The target is the tRNA-uridine aminocarboxypropyltransferase of Azospirillum.

Target sequence: MHSDTAPDSCPTCLKPNHLCICEAVQPIDNGVFLLILQHPQEKRENLGTAQIAHLQFANSMVKVGLSWPSLRRILGREVDHKRWGVLYLGPVKPGDAGSRPEVGVVDRNGEPLRDSAAILDGLEGVIVLDGTWSQAKTLWWRNAWLLKCRRIVLHPRFRSLYGQARKEPRRESVSTLEAGAFLLSRLESDPTVFDTALKPFSLLLKKLRTPRPRRDADTSAPDGMADGDMADGGDGEG

Starting minibinder sequence: ELTDEELIANFLITGVVSKDKEALDHAIREYKNNPKARKDAKKEVLEEIKDLDEDDKKKVLKELKKLEKKYLK

This is the structural model for those sequences.
Amino acid sequence: MHSDTAPDSCPTCLKPNHLCICEAVQPIDNGVFLLILQHPQEKRENLGTAQIAHLQFANSMVKVGLSWPSLRRILGREVDHKRWGVLYLGPVKPGDAGSRPEVGVVDRNGEPLRDSAAILDGLEGVIVLDGTWSQAKTLWWRNAWLLKCRRIVLHPRFRSLYGQARKEPRRESVSTLEAGAFLLSRLESDPTVFDTALKPFSLLLKKLRTPRPRRDADTSAPDGMADGDMADGGDGEG
Amino acid sequence: ELTDEELIANFLITGVVSKDKEALDHAIREYKNNPKARKDAKKEVLEEIKDLDEDDKKKVLKELKKLEKKYLK
């Protein structure tokens, strides 16, 4: 429910107050709608980026859950699934890595479609599944209507900020925000969309590297009156 | 939330079309464990595959027939 009470969390960005990134939010008026389907367990992650994407993309929605009967029920209006693309999780057939477009459309076998550019130009919306690999697979399996949508694959040439922030490579794939922002920047033909969208995430990672001062709250009583202000690392709590 | 027959259909269809053994295993488990949904699962599968190409339809229905043969007597 709307309990409202995570008193040490920002009500807008949903991060702990010492990790709040609202000062870096610069909303983008995206033409292609961004729908994020978020696994319920992912909602609780301090490093989660779905809410940042929602703040950065004016035409966006985050839906938390495991399954929905249809895209129509999510959006509240009739849809043409062929004008909607989903970031595809399945295997993609190997190809010449140097010749792959950064954004492609594939068939059910992972083969590139010849009319990918026309399909991409016609998209009115895109869907990103937010969760770990296993969580995103669960969303895929429970929502067969996703199969009616176009299957989008990304071949980005950038490295995730997760790896850059830690100075060591990680197995972790790009974040939901990075995937959505990269895709939208290519669909909107505006490369500044990507850099702008990531600014709050860059700030978040910077704040996570900075040790939290012990007496961060300026007016709270020290005993039991302050909530959630002792963490650092992922959620800003220790 | 989805009904049991909708869930069976979704796992079966995504498992077949995506060639995903884990999804197929979920479909089998839900089919086995939900006897009341088995009859209605066929109706849900038929409705959800209408817009798939004919090859995918045939593969989905083939897998459904295997489940029916094993668990519907």

Every structure and effect described here comes from a computed prediction, and none has been measured.

The first variant is E1->Q + D55->S. The binder's E1, in the opening loop, forms a salt bridge with target R142, and its D55, in helix 4, forms another with target R108. The variant ranks worse, and the starting design remains the parent sequence. The prediction finds no reliable placement for this binder. Losing charge pairs with the arginines is a plausible cause, though the two changes cannot be judged separately.

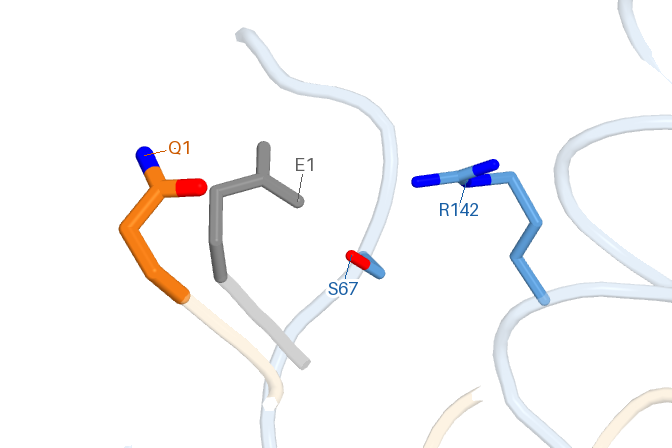
E1->Q is shown with target S67 and R142, with the old side chain in gray, the new one in orange and target residues in blue. Here and below, any dashes link polar atoms that lie close in one sampled model; only those that persist from model to model count as bonds in the text.

In F11->Y + A23->P, both of the original binder residues rest against target W141, F11 from helix 1 and A23 from helix 2. This variant comes out ahead in the prediction and becomes the parent sequence. Y11 and P23 both stay against W141, and the tyrosine also contacts and hydrogen-bonds to target R142. Elsewhere, binder L2 gains contact with target P69 and binder L52 with target L147, while binder H26 leaves W141. The added hydroxyl may help, as may a rigid proline near the start of a helix, but the gain belongs to the pair.

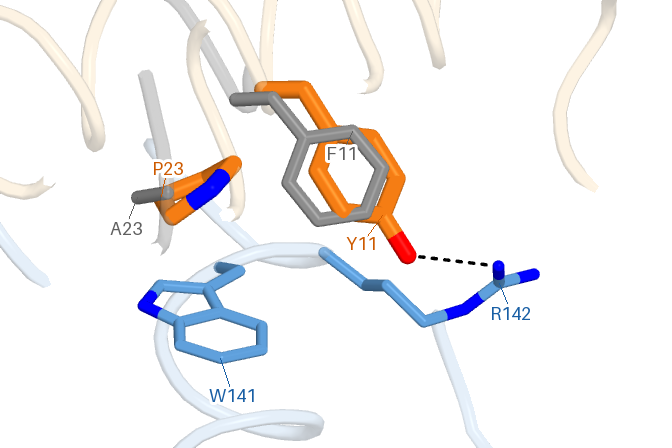
F11->Y + A23->P is shown with target W141 and R142.

E22->S + D53->I alters two acidic binder residues. E22, in helix 2, lies against target W141, while D53, in a loop, touches target R108 and forms a salt bridge with it. The variant ranks far worse and is dropped. Its position on the target is uncertain. Serine may be too short to cover the tryptophan, and isoleucine cannot pair with arginine, so either change could be responsible.

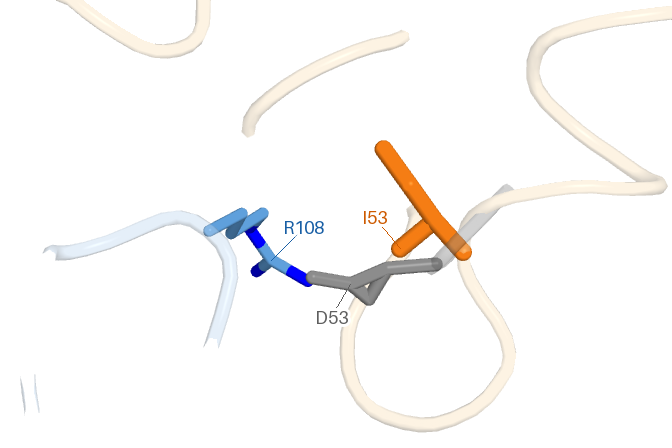
D53->I is shown with target R108.

E22->L changes only the helix 2 glutamate that rests on target W141. The prediction puts this variant far behind the parent sequence, with no dependable binding arrangement. Although leucine often suits an aromatic neighbor, this position may need a polar tip for its partly exposed surroundings.

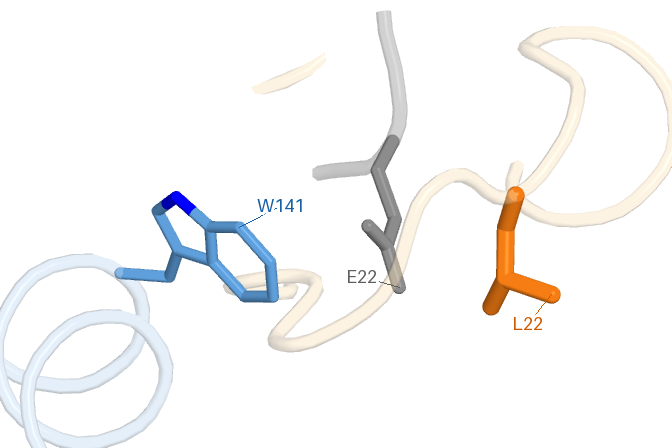
E22->L is shown with target W141, with the variant laid onto the earlier design's pose.

D51->R reverses the charge of a binder loop residue that only grazes target K148. The change is predicted to be very harmful and is not kept. No convincing complex emerges. Repulsion between the arginine and the lysine is a likely reason, since charges can matter even where there is little direct contact.

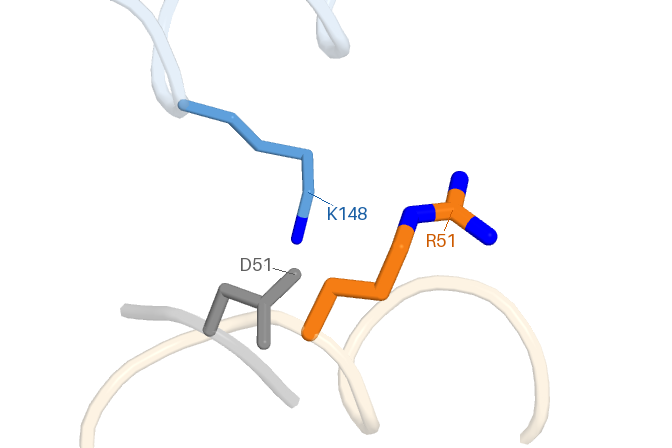
D51->R is shown with target K148.

D56->F replaces a helix 4 aspartate that forms a salt bridge with target R108. This variant is predicted to bind far more weakly, so the parent sequence stands. The binder has no well-defined placement. An aromatic ring can stack against arginine, but here it apparently cannot stand in for a negative charge.

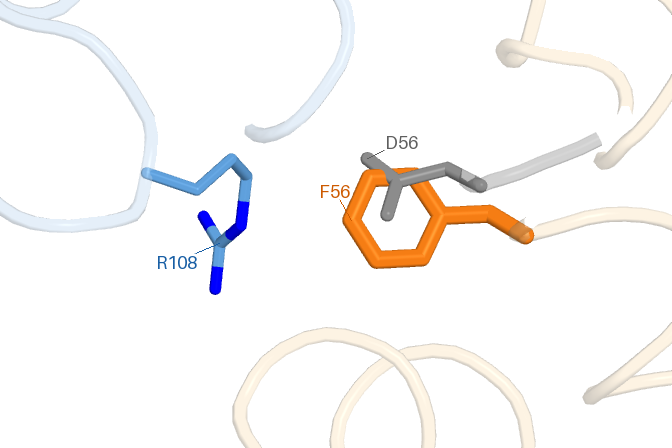
D56->F is shown with target R108.

E22->Q returns to the binder glutamate beside target W141. The variant ranks better and is adopted as the parent sequence. Q22 lies against W141 just as E22 does, so the contacts alone do not explain the gain. Glutamine keeps the length and polarity of glutamate without its charge. Together with the leucine result, this suggests that a long, polar, neutral side chain suits the position.

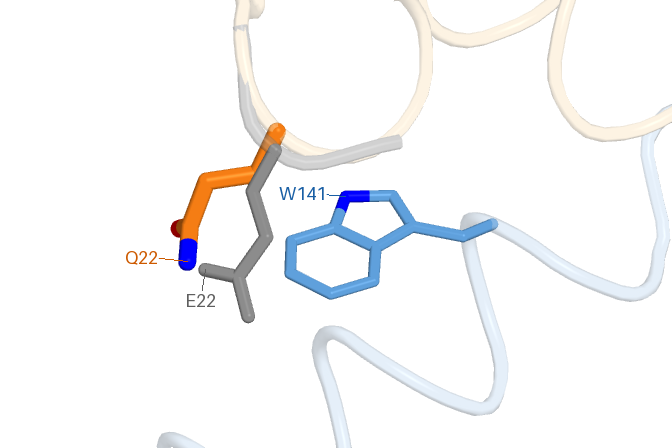
E22->Q is shown with target W141.

Y11->L + P23->A changes the binder tyrosine that touches target W141 and R142 and hydrogen-bonds to the latter, along with the proline that rests on W141. The variant comes out far behind in the prediction and is discarded. A23 still meets W141, but L11 only brushes it and no longer reaches R142. The loss could reflect the missing aromatic ring and hydroxyl, the missing proline, or both.

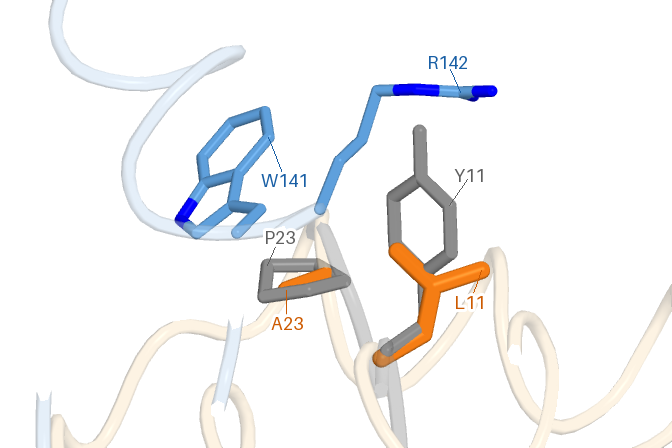
Y11->L + P23->A is shown with target W141 and R142.

D51->E lengthens the loop aspartate, which in the current parent sequence lies against target K148. The change is predicted to be harmless but brings no clear gain, and D51 stays. E51 makes the same contact with the lysine. Since glutamate is tolerated and arginine is not, charge seems to matter more here than exact length.

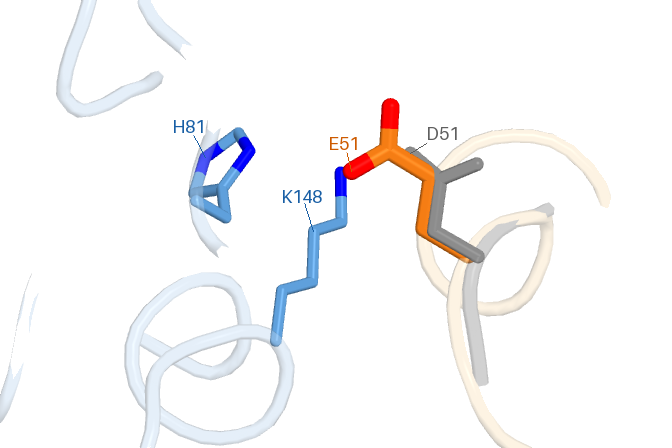
D51->E is shown with target H81 and K148.

L2->F + N10->W introduces two aromatic side chains. Binder L2 sits against target S67 and P69. Binder N10, in helix 1, touches target R142 and A144 and hydrogen-bonds to the backbone of R142. The variant is predicted to bind much worse and is set aside. The binder adopts a different pose, with F2 against target G90, P91 and W133. W10 hydrogen-bonds to target Y88 and contacts the stretch from Y88 to P91, as well as K137, W140 and W141. The larger residues probably do not fit the original arrangement, and their extensive new contacts do not compensate.

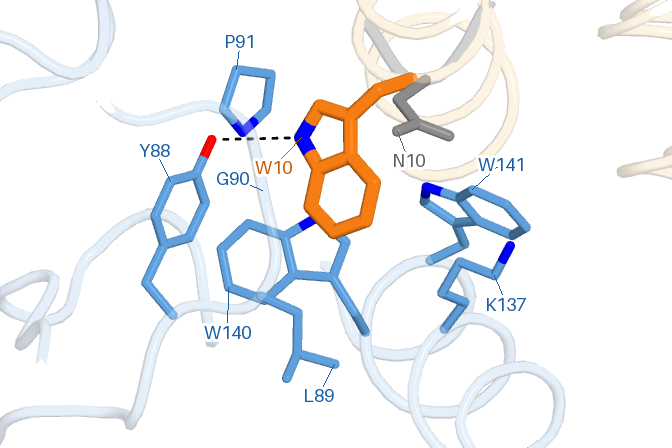
N10->W is shown with target Y88, L89, G90, P91, K137, W140 and W141, with the old binder laid onto the new pose.

L2->S + E48->W combines a change to the leucine beside target S67 and P69 with one in helix 3, where binder E48 lightly touches target P69, A144, W145 and K148. The variant ranks worse, leaving the parent sequence in place. S2 hydrogen-bonds to S67 but loses P69, and W48 settles against target A144, W145, L147 and K148. Binder N10 gains a hydrogen bond to the A144 backbone and binder H26 returns to target W141, while binder D51 loses K148. These mostly added contacts do not account for the decline, though giving up the leucine's nonpolar surface may contribute.

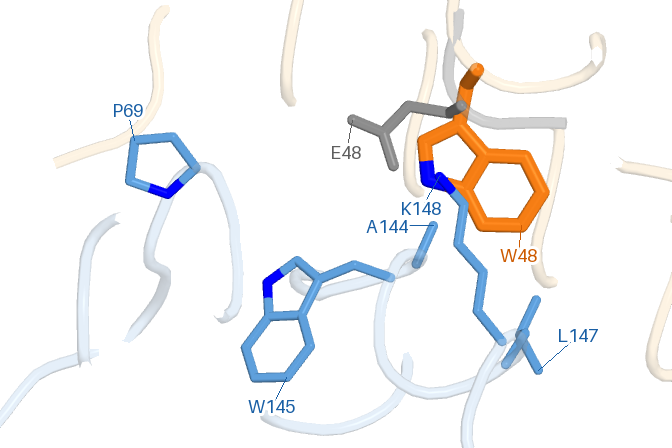
E48->W is shown with target P69, A144, W145, L147 and K148.

P23->A, made alone, restores the starting residue at a helix 2 position facing target W141. The prediction places it far behind the parent sequence, and proline is retained. A23 still touches W141, and the binder even gains contacts, from N10 to the target A144 backbone, H26 to target W141 and D56 to target R108. The proline's value may therefore lie in fixing the local backbone shape. This change alone could also account for the poor showing of Y11->L + P23->A, which leaves the effect of L11 unresolved.

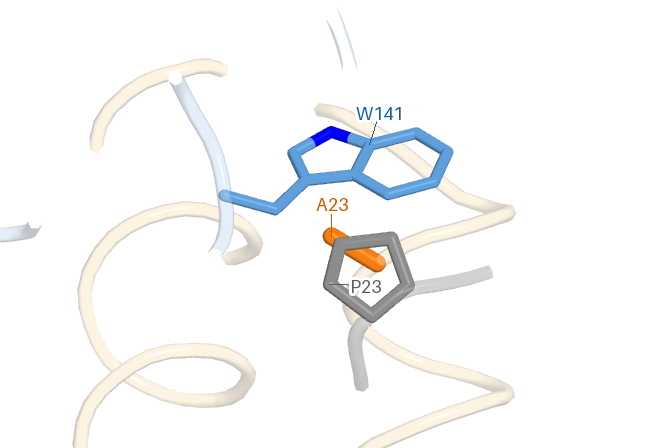
P23->A is shown with target W141.

N10->S + E48->Q alters the binder asparagine that touches target R142 and A144 and bonds to the R142 backbone, together with the glutamate that skims target P69, A144, W145 and K148. This variant is predicted to bind more tightly and becomes the parent sequence. S10 keeps contact with R142 and is within hydrogen-bonding reach of the target backbone at W141, R142, N143 and A144. Q48 only grazes A144 and K148. Binder D56 now rests against target R108, while binder D51 loses its contact with K148. A small hydroxyl side chain nestling into the target backbone is an attractive explanation, but neither change is tested alone.

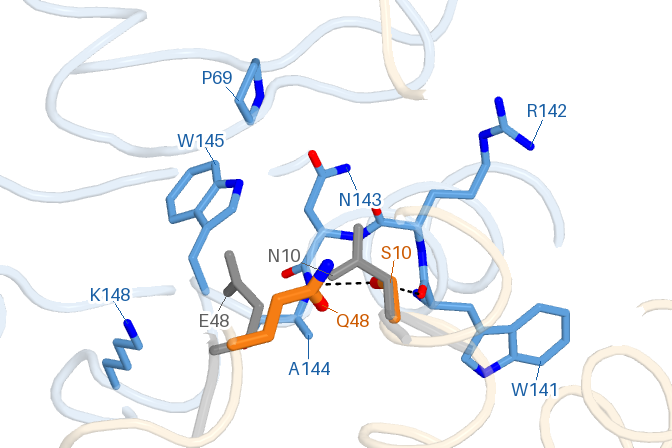
N10->S + E48->Q is shown with target P69, W141, R142, N143, A144, W145 and K148.

Y11->W + P23->W enlarges both binder residues that flank target W141, of which Y11 also touches target R142. The pair is predicted to be very harmful and is not carried forward. The binder cannot be placed with any certainty. Two indole rings may crowd the target's tryptophan, and the variant also gives up the proline that alanine could not replace.

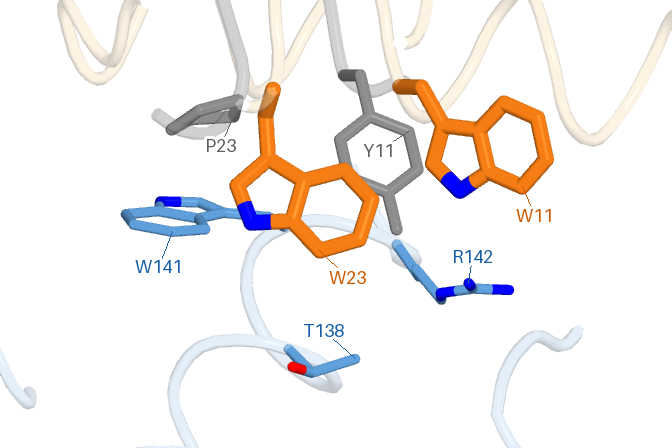
Y11->W + P23->W is shown with target T138, W141 and R142.

L7->F changes a helix 1 leucine that lies against target R142. The variant ranks worse, so L7 stays. F7 makes only glancing contact with the arginine, and binder L2 loses target P69. The flat, bulkier ring seems to fit less snugly than leucine and may disturb the nearby end of the binder.

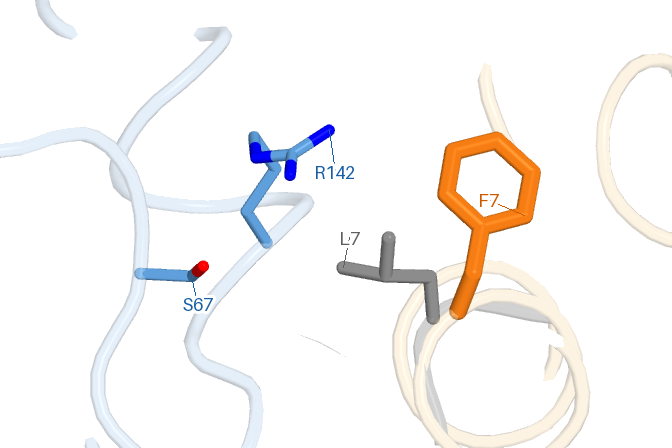
L7->F is shown with target S67 and R142.

L7->A + D20->L shortens the same leucine at target R142 and replaces a binder loop aspartate that hydrogen-bonds to target W141. The variant is predicted to bind far more weakly and is dropped. No trustworthy pose is found. Alanine offers R142 little surface, and a leucine side chain cannot form the hydrogen bond, but the share of each in the loss is unknown.

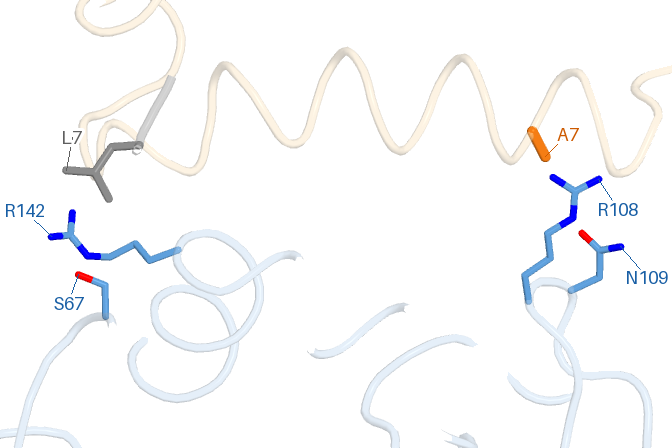
L7->A is shown with target S67, R108, N109 and R142, with the variant laid onto the earlier design's pose.

S18->E + L24->A involves binder S18, in helix 1, which is only marginally in contact with target W140, and binder L24, in helix 2, which has no consistent target partner. The variant comes out far behind in the prediction, and the parent sequence is unchanged. Its placement is unresolved, and the old contacts offer little explanation. Glutamate might be too large near W140, or L24 might support the binder's own fold.

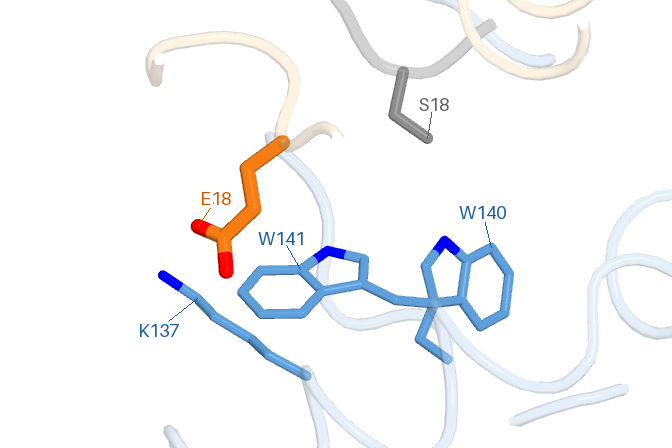
S18->E is shown with target K137, W140 and W141, with the variant laid onto the earlier design's pose.

L2->V shortens the binder leucine that now lies along target S67, W68 and P69. The variant ranks about level with the parent sequence, which keeps L2. V2 touches the same target residues, suggesting that either modest aliphatic side chain can cover this loop.

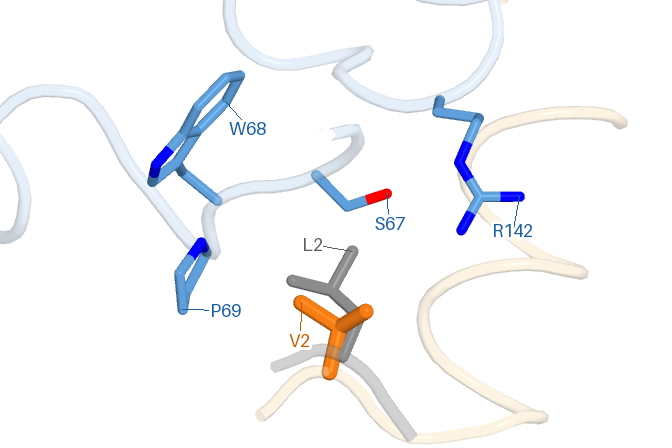
L2->V is shown with target S67, W68, P69 and R142.

The best design overall carries N10->S + F11->Y + E22->Q + A23->P + E48->Q. It is predicted to bind far better than the starting design, and its interface is modelled with confidence.

Final minibinder sequence: ELTDEELIASYLITGVVSKDKQPLDHAIREYKNNPKARKDAKKEVLEQIKDLDEDDKKKVLKELKKLEKKYLK

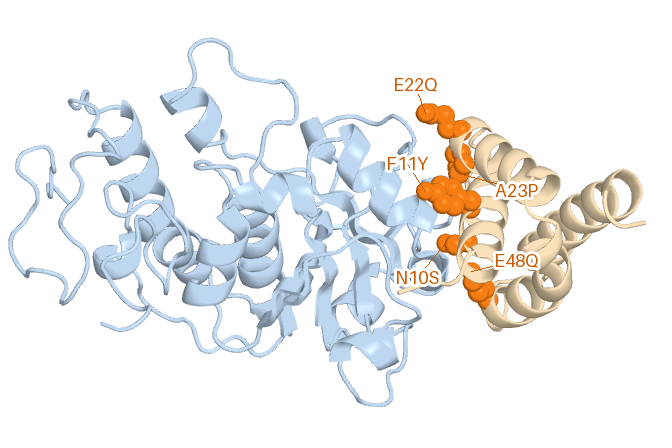
The whole final complex is shown with the target in pale blue, the binder in pale orange and the side chains that differ from the start as orange spheres.

The predictions favor a binder that fits closely around target W141 and R142. At W141, they favor a neutral, polar glutamine at binder position 22 and proline at 23, both supported by single changes. The best design also surrounds this tryptophan with Y11, T14 and a hydrogen bond from D20. Leucine suits position 7 against R142, and a small serine at 10 reaches the target backbone from W141 to A144, although its benefit is seen only together with Q48.

Around this center, the modelled interface uses moderate nonpolar side chains: leucine or valine at binder position 2 for target S67 to P69, and I13, V17 and L52 for the patch formed by target A144, L147 and K148. The target's basic residues appear to prefer acidic partners, with binder D55 and D56 at R108 and aspartate or glutamate at position 51 near K148.

The predictions disfavor a positive charge at binder position 51, leucine at 22, alanine at 23 and the removal of acidic partners for R108. They also argue against adding bulk simply to gain contact, since every variant that introduces phenylalanine or tryptophan ranks worse than its parent sequence.